The target was a nucleotidyltransferase from Methanosarcina, with this sequence: MSDREAGDYIEDILNAMLDIEEFTAEYSYDRFINDRKTQYAVIRAIEIIGEASKNVPAKIREKYRHIPWRDMATMRDRLIHGYFGVDPIIVWDTIKQDIPPLIPMFRSILAEME

The starting binder was a nanobody of 124 residues, numbered here sequentially along its chain: QVQLVESGGGLVQAGDSLTLSCAASGRTASRYPMGWFRQHPGKEREFVASIRTILGITYYADSVKGRFTISRDDVKNMVYLQMNSLKPEDTAVYYCAAAGPLGNTQTASEYAYWGQGTQVTVSS

Computed backbone of the complex, before any changes:
Amino acid sequence: MSDREAGDYIEDILNAMLDIEEFTAEYSYDRFINDRKTQYAVIRAIEIIGEASKNVPAKIREKYRHIPWRDMATMRDRLIHGYFGVDPIIVWDTIKQDIPPLIPMFRSILAEME
Amino acid sequence: QVQLVESGGGLVQAGDSLTLSCAASGRTASRYPMGWFRQHPGKEREFVASIRTILGITYYADSVKGRFTISRDDVKNMVYLQMNSLKPEDTAVYYCAAAGPLGNTQTASEYAYWGQGTQVTVSS
Repeated sequence: MSDREAGDYIEDILNAMLDIEEFTAEYSYDRFINDRKTQYAVIRAIEIIGEASKNVPAKIREKYRHIPWRDMATMRDRLIHGYFGVDPIIVWDTIKQDIPPLIPMFRSILAEME
Repeated sequence: QVQLVESGGGLVQAGDSLTLSCAASGRTASRYPMGWFRQHPGKEREFVASIRTILGITYYADSVKGRFTISRDDVKNMVYLQMNSLKPEDTAVYYCAAAGPLGNTQTASEYAYWGQGTQVTVSS
């Protein structure tokens, strides 16, 4: 896989994380748990992050070992249980506590790949 | 209900390594952010390390960064603290704790469930 193609996956991850922030902008926790449409949009963004993370080449993952690549790739499976099994408090905690610190890290990775 | 049981404490010499374990009841470790705190004699509990649930992001106190590693085993429902290059200053009672999903993982008041503690003593 070329460096350009690897950069596409990194950019997909970053854009999905930024989408999550945009989708939940100025939401309270109570608004989020009562907004099924936004929950579905966030879950779809999480799926994109997971799929793109699986496609990032091992060479890149080894260079940036501080990124939790395996956990990002499996995040959807741990958040989604069954057909409608989504725990919105855990999803909310993840998008508000775990995603934001990764955004500047992914911006840095993209900048280094130019 | 969440029950946490620490193990692995003991007396070691400076420079040694030691691994603390925390057994959690049910699926607790996979559901809650987990942390290690320590309490020196006459002092309040201080943050040592924490690990987030879903993405496994870790945080460390400056005094242990580079020497201690927190990890989790979701299958065994265990949380570990690997302590390398131990110093006499690391002597303390070490506590495993579980936070609620919305809390700051670096602040003791955000942790709802606590173990009983395990003593670590590092002789010079």

The site was mostly helical, with the target's hydrophobic M72, M75, L79, I89 and I90 among acidic D71, D87, D93 and D98 and basic R78. The binder's CDR2 loop met it through R52, I54, L55 and I57, while CDR3 contributed P101 and L102. The target has its own P101 and L102, so watch which chain is meant.

Nothing here was measured: the structures came from a model, and the effects on binding were predicted by scoring those interfaces. Each variant was built on the best design so far, the incumbent, and compared with it.

We begin with I54F/G103S, which was far inferior by the score. In the starting design, the binder's I54 nestled against the target's M75, L79, I90 and T94, with a backbone hydrogen bond to R78, while G103 in CDR3 only grazed the target's Q97. The variant could not be placed with confidence. An aromatic ring may have been too bulky for that hydrophobic patch, but either edit could have been responsible.

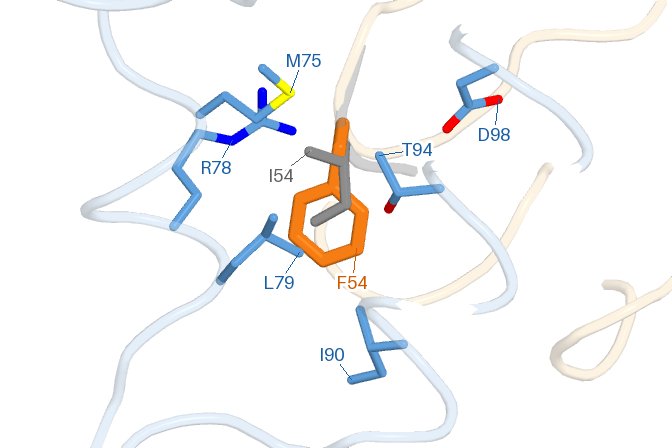
I54F is shown near the target's M75, L79, I90 and T94, with the old side chain gray, the new one orange and target residues blue. Each close-up shows one of several predicted models, with close polar atoms joined by dashes; the description keeps to bonds found in a majority of the models.

With R52Q, the score fell far below the incumbent's. The binder's arginine had formed salt bridges with the target's D93 and D98 and lain against Q97. Glutamine can donate hydrogen bonds but has no charge, and with it no reliable pose emerged, suggesting that the salt bridges anchored the loop.

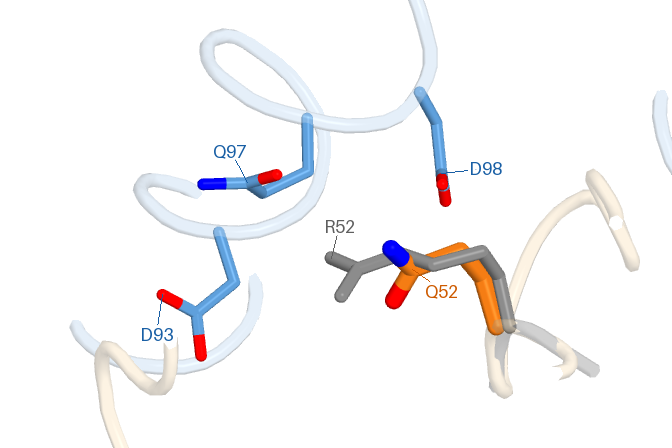
R52Q is shown with the target's D93, Q97 and D98.

R52K also proved far inferior. Lysine kept the positive charge, yet the docking was again uncertain. Charge alone was apparently insufficient: arginine's broad, flat guanidinium group can span neighboring carboxylates in a way that lysine's compact amine cannot easily match.

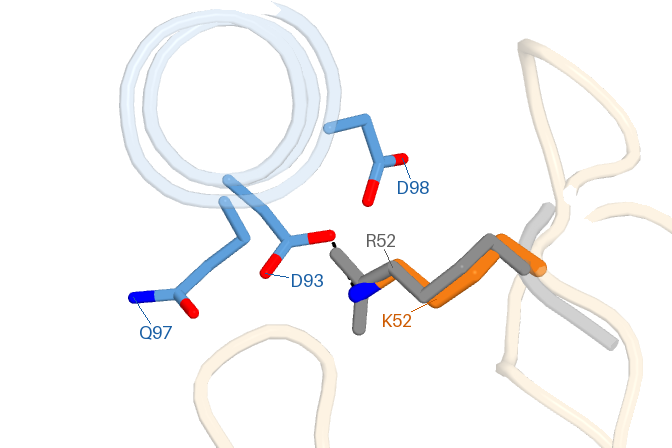
R52K is shown beside the target's D93, Q97 and D98.

The score put R52P far behind as well, with no dependable binding geometry. Proline offered nothing to the target's aspartates and also constrained the backbone. What all these replacements lacked was the guanidinium, the simplest explanation for their shared result.

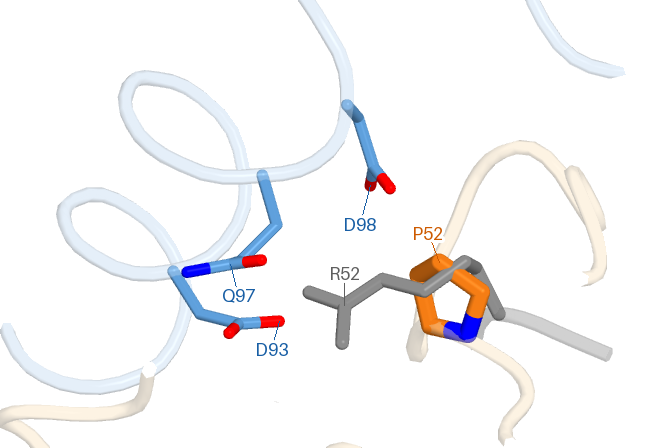
R52P is shown near the target's D93, Q97 and D98.

G56K, further along CDR2, was superior by the score. Where glycine had hardly reached the target's D71, lysine lay against it and formed a salt bridge, plausibly outweighing the nearby like charge of the target's R78. Elsewhere, the binder's R31 in CDR1 gained a salt bridge to D87, and its L55 a backbone hydrogen bond to D98. This variant became the incumbent.

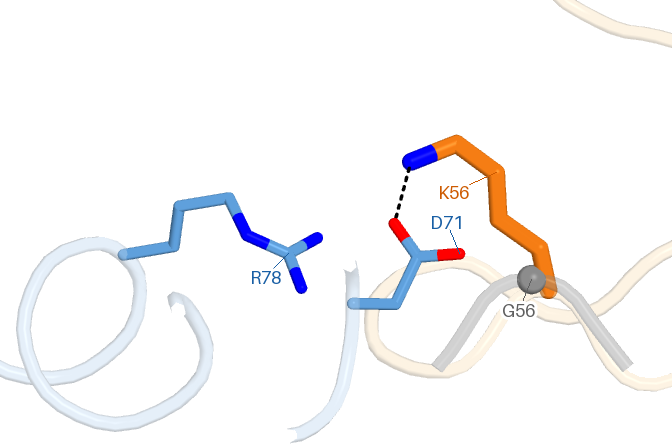
G56K is shown with the target's D71 and R78.

Against that design, I54V came out inferior. Valine, one carbon smaller, still touched the target's M75 and L79 but no longer reached I90. The binder's R31 also lost its salt bridge to D87, although its L102 picked up the target's I89. Less complete filling of the hydrophobic patch may have been part of the cost.

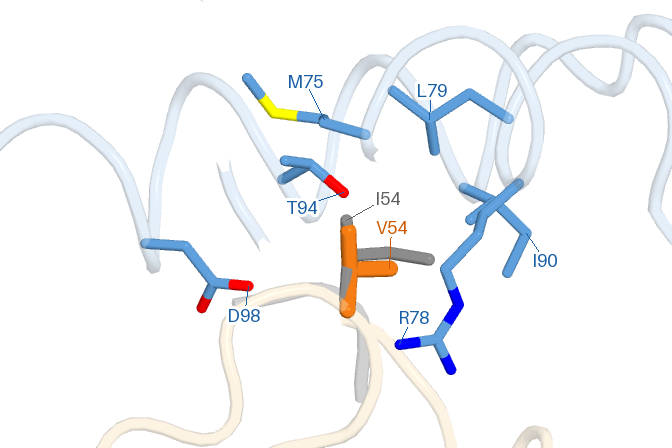
I54V is shown among the target's M75, L79, I90 and T94.

Y32F/L102Y was inferior by the score too. The binder's position 32, in CDR1, had no persistent target contact with either ring. Its L102 had rested on the target's Y29, W92 and D93; tyrosine kept Y29 and W92, added I89, and made backbone hydrogen bonds to D93 and Q97. These richer contacts did not explain the decline, and neither edit was tested alone.

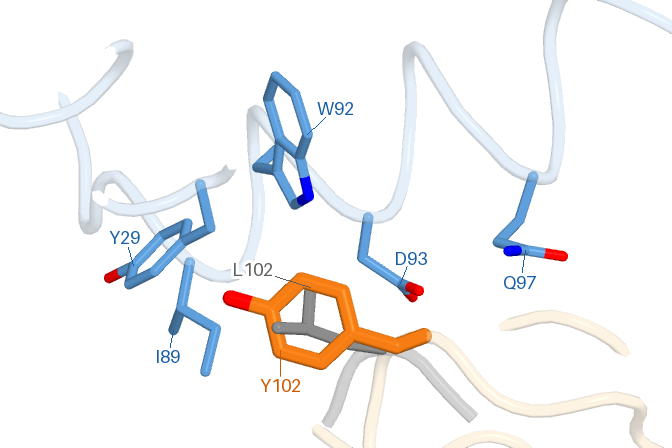
L102Y is shown with the target's Y29, I89, W92, D93 and Q97.

The CDR3 pair T107V/E110D was superior and took over as incumbent. Neither position touched the target steadily, before or after. Nearby, however, the binder's L102 gained contact with the target's I89, and G103 formed a backbone hydrogen bond to Q97. The edits may have changed how the loop sat, though their contributions could not be separated.

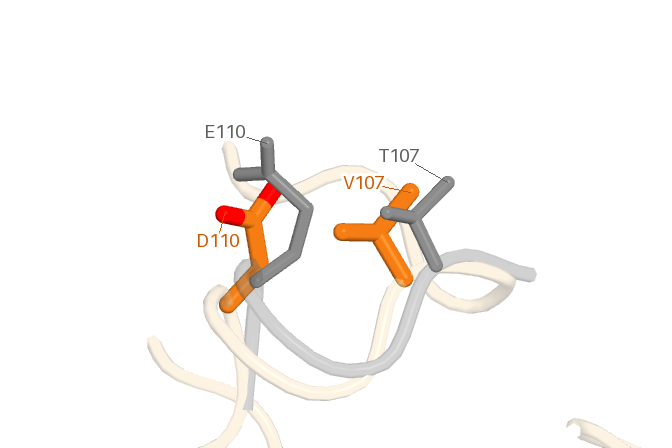
T107V/E110D is shown, with no target residue close enough to be drawn.

Back in CDR2, T53N gave a superior score. Threonine had only brushed the target's R78 and D98, and asparagine did much the same while also skimming I90. The clearer change was that the binder's L55 now packed against the target's I99. Asparagine suits tight turns, so it may have helped seat the loop's hydrophobic tip. It was carried forward alongside G56K and T107V/E110D.

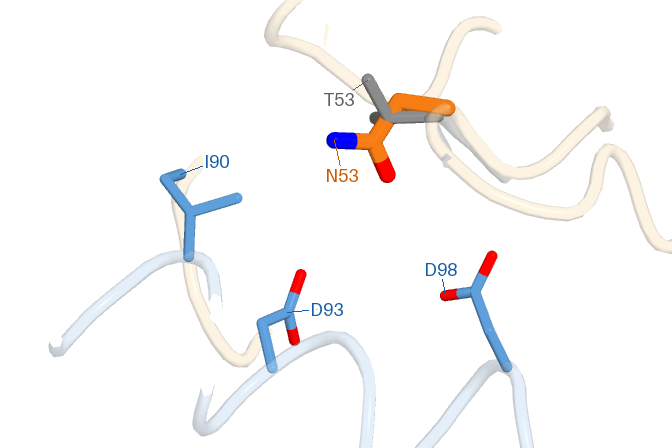
T53N is shown near the target's I90, D93 and D98.

Shortening the binder's L102, in L102V, left the design inferior by the score. Leucine had covered the target's I89, W92 and D93, whereas valine made only a backbone hydrogen bond to D93. The binder's L55 also let go of I99. Valine probably lacked the reach for this surface, although the earlier tyrosine variant showed that more bulk was no guarantee of a gain.

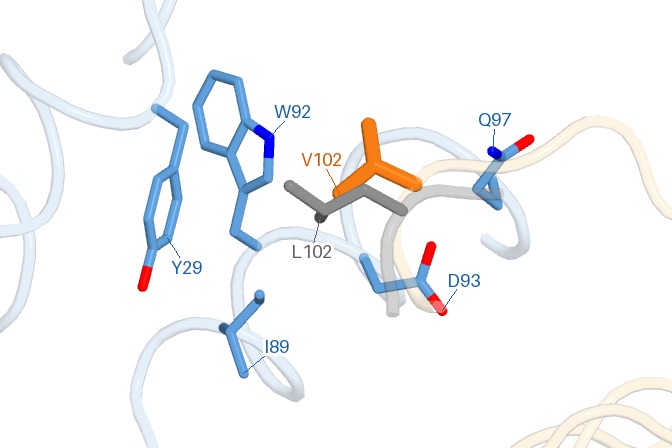
L102V is shown with the target's Y29, I89, W92, D93 and Q97.

T28D/I54V was about level by the score, so the incumbent stayed. The binder's position 28, in CDR1, had no lasting target contact either way. V54 kept the target's M75 and T94 and the backbone hydrogen bonds to R78 and D98, but gave up L79 and I90, while the binder's K56 packed less against D71. Why these losses came at no clear cost was unexplained. Either T28D or the edits adopted since the earlier valine variant could have compensated.

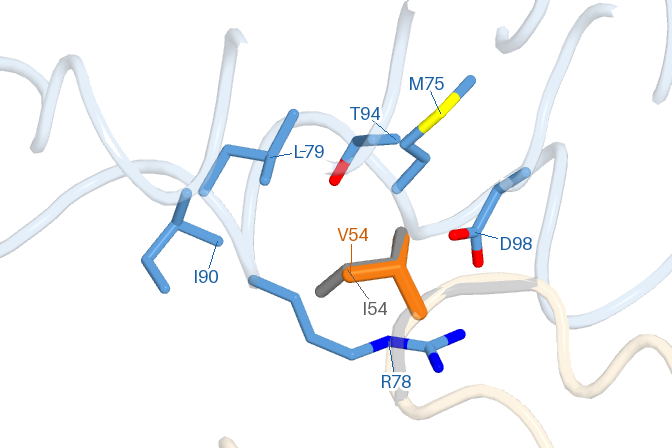
I54V is shown with the target's M75, R78, L79, I90, T94 and D98.

Y59H scored as inferior to the incumbent. This CDR2 tyrosine had lain at the very edge of the target's Q97 and P101, and histidine had no consistent contact at all. Once more the binder's L55 lost the target's I99, hinting that the larger ring helped support the loop.

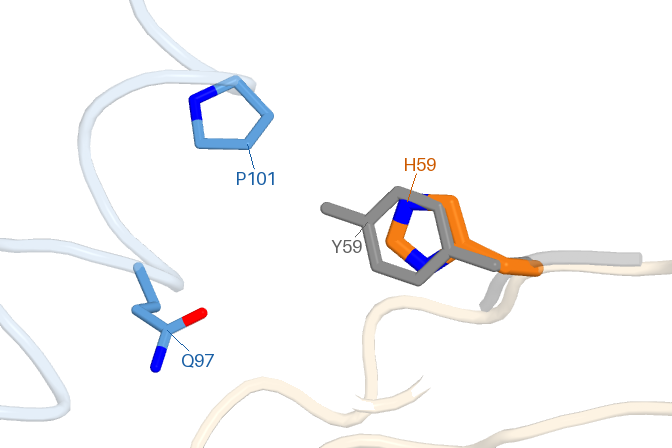
Y59H is shown near the target's Q97 and P101.

For L55S, the result was far inferior. The binder's leucine had packed among the target's D71, M72, M75, D98 and I99. Serine hydrogen-bonded to D98 and touched the target's L102, but abandoned the methionines and I99. The neighboring I54 lost L79 and I90, and its backbone hydrogen bond to the target's R78 gave way to ones from the binder's S30 and N53. New polar contacts apparently could not replace the hydrophobic burial.

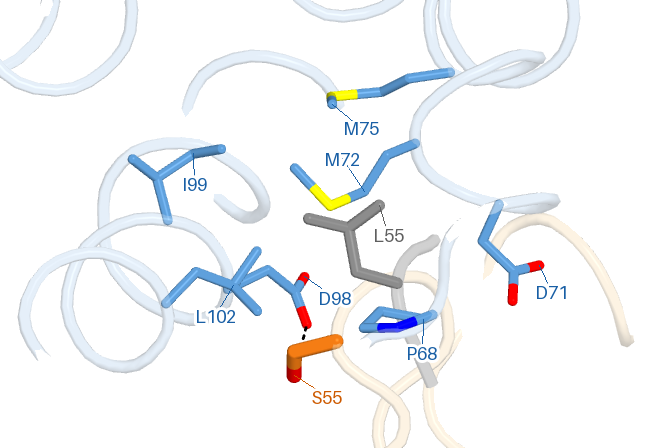
L55S is shown among the target's D71, M72, M75, D98, I99 and L102.

K56G/G103R was inferior by the score. Restoring glycine removed the salt bridge to the target's D71, while arginine at 103 merely kept the existing backbone hydrogen bond to Q97. Despite some new packing elsewhere, the binder's L55 lost I99 and its hydrogen bond to D98, and its I57 lost the target's P101. The binder's R72 also came near the like-charged R78 of the target. The decline fitted the earlier benefit of lysine, though G103R may have contributed.

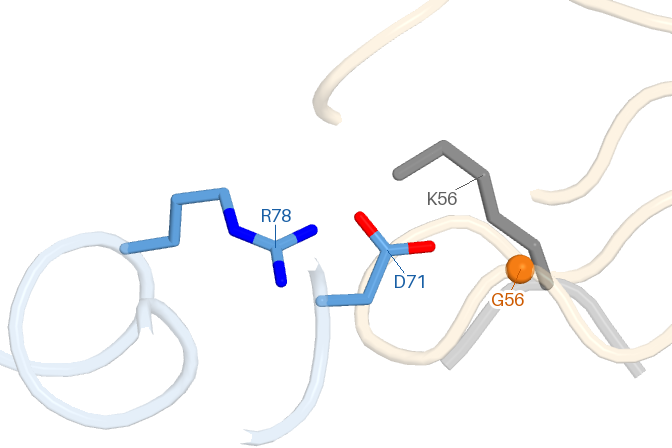
K56G is shown with the target's D71 and R78.

The score rated Y59P far inferior. Like histidine, proline lost tyrosine's light touch on the target and loosened the binder's L55 from I99; here I57 also came away from the target's P101. Proline lacks both the aromatic ring and a backbone NH, so it may have unsettled the strand supporting CDR2 more severely.

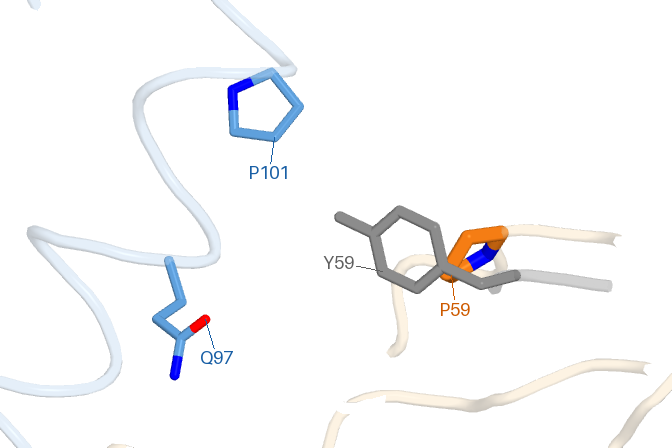
Y59P is shown near the target's Q97 and P101.

R31E/P101E yielded a far inferior score. The binder's R31 had paired with the target's D87, and its P101 had rested on I89; neither glutamate held a contact. Its L55 lost I99 and G103 lost the hydrogen bond to Q97, although N53 gained a backbone one to R78. Added negative charge probably suited this aspartate-rich site poorly, but the loss could not be assigned to either edit.

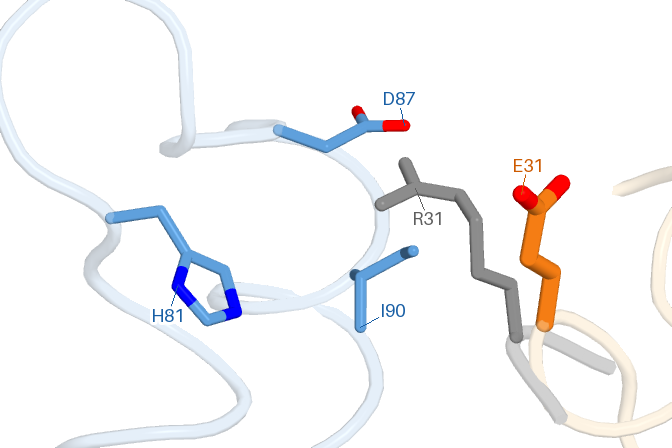
R31E is shown with the target's H81, D87 and I90.

The best design overall therefore carried T53N/G56K/T107V/E110D. It was far superior to the start by the score, with a confidently predicted interface and this sequence: QVQLVESGGGLVQAGDSLTLSCAASGRTASRYPMGWFRQHPGKEREFVASIRNILKITYYADSVKGRFTISRDDVKNMVYLQMNSLKPEDTAVYYCAAAGPLGNTQVASDYAYWGQGTQVTVSS

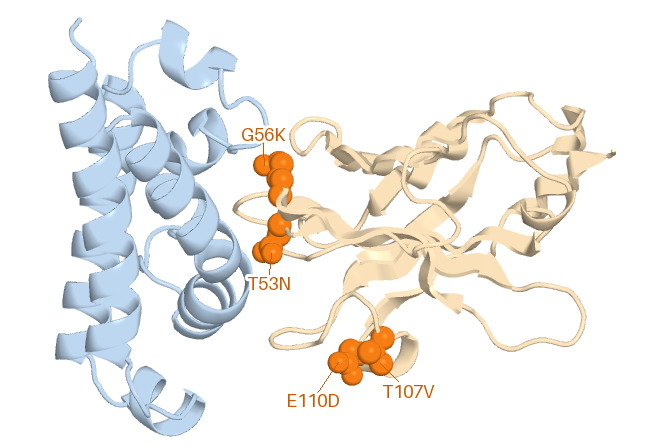
The whole final complex is shown with the target pale blue, the binder pale orange and the side chains that differ from the start as orange spheres.

So what did this target want from a binder? The predictions favored a hydrophobic CDR2 tip flanked by positive charges. Position 52 called specifically for arginine, bridging the target's D93 and D98, and lysine at 56 paired with D71. Between them, leucine at 55 covered the target's M72, M75 and I99, and isoleucine at 54 reached L79 and I90, with valine tolerated only in one setting. The best design also kept R31 against the target's D87, I57 against the target's P101 and L102, and its own P101 and L102 on the surface around I89 and W92.

Residues with little or no direct contact counted too: the predictions favored asparagine at 53, tyrosine at 59 and the pair V107 and D110. They argued against replacing the binder's R52, putting serine at 55, shortening its L102, placing proline at 59, or introducing glutamates at 31 and 101 together.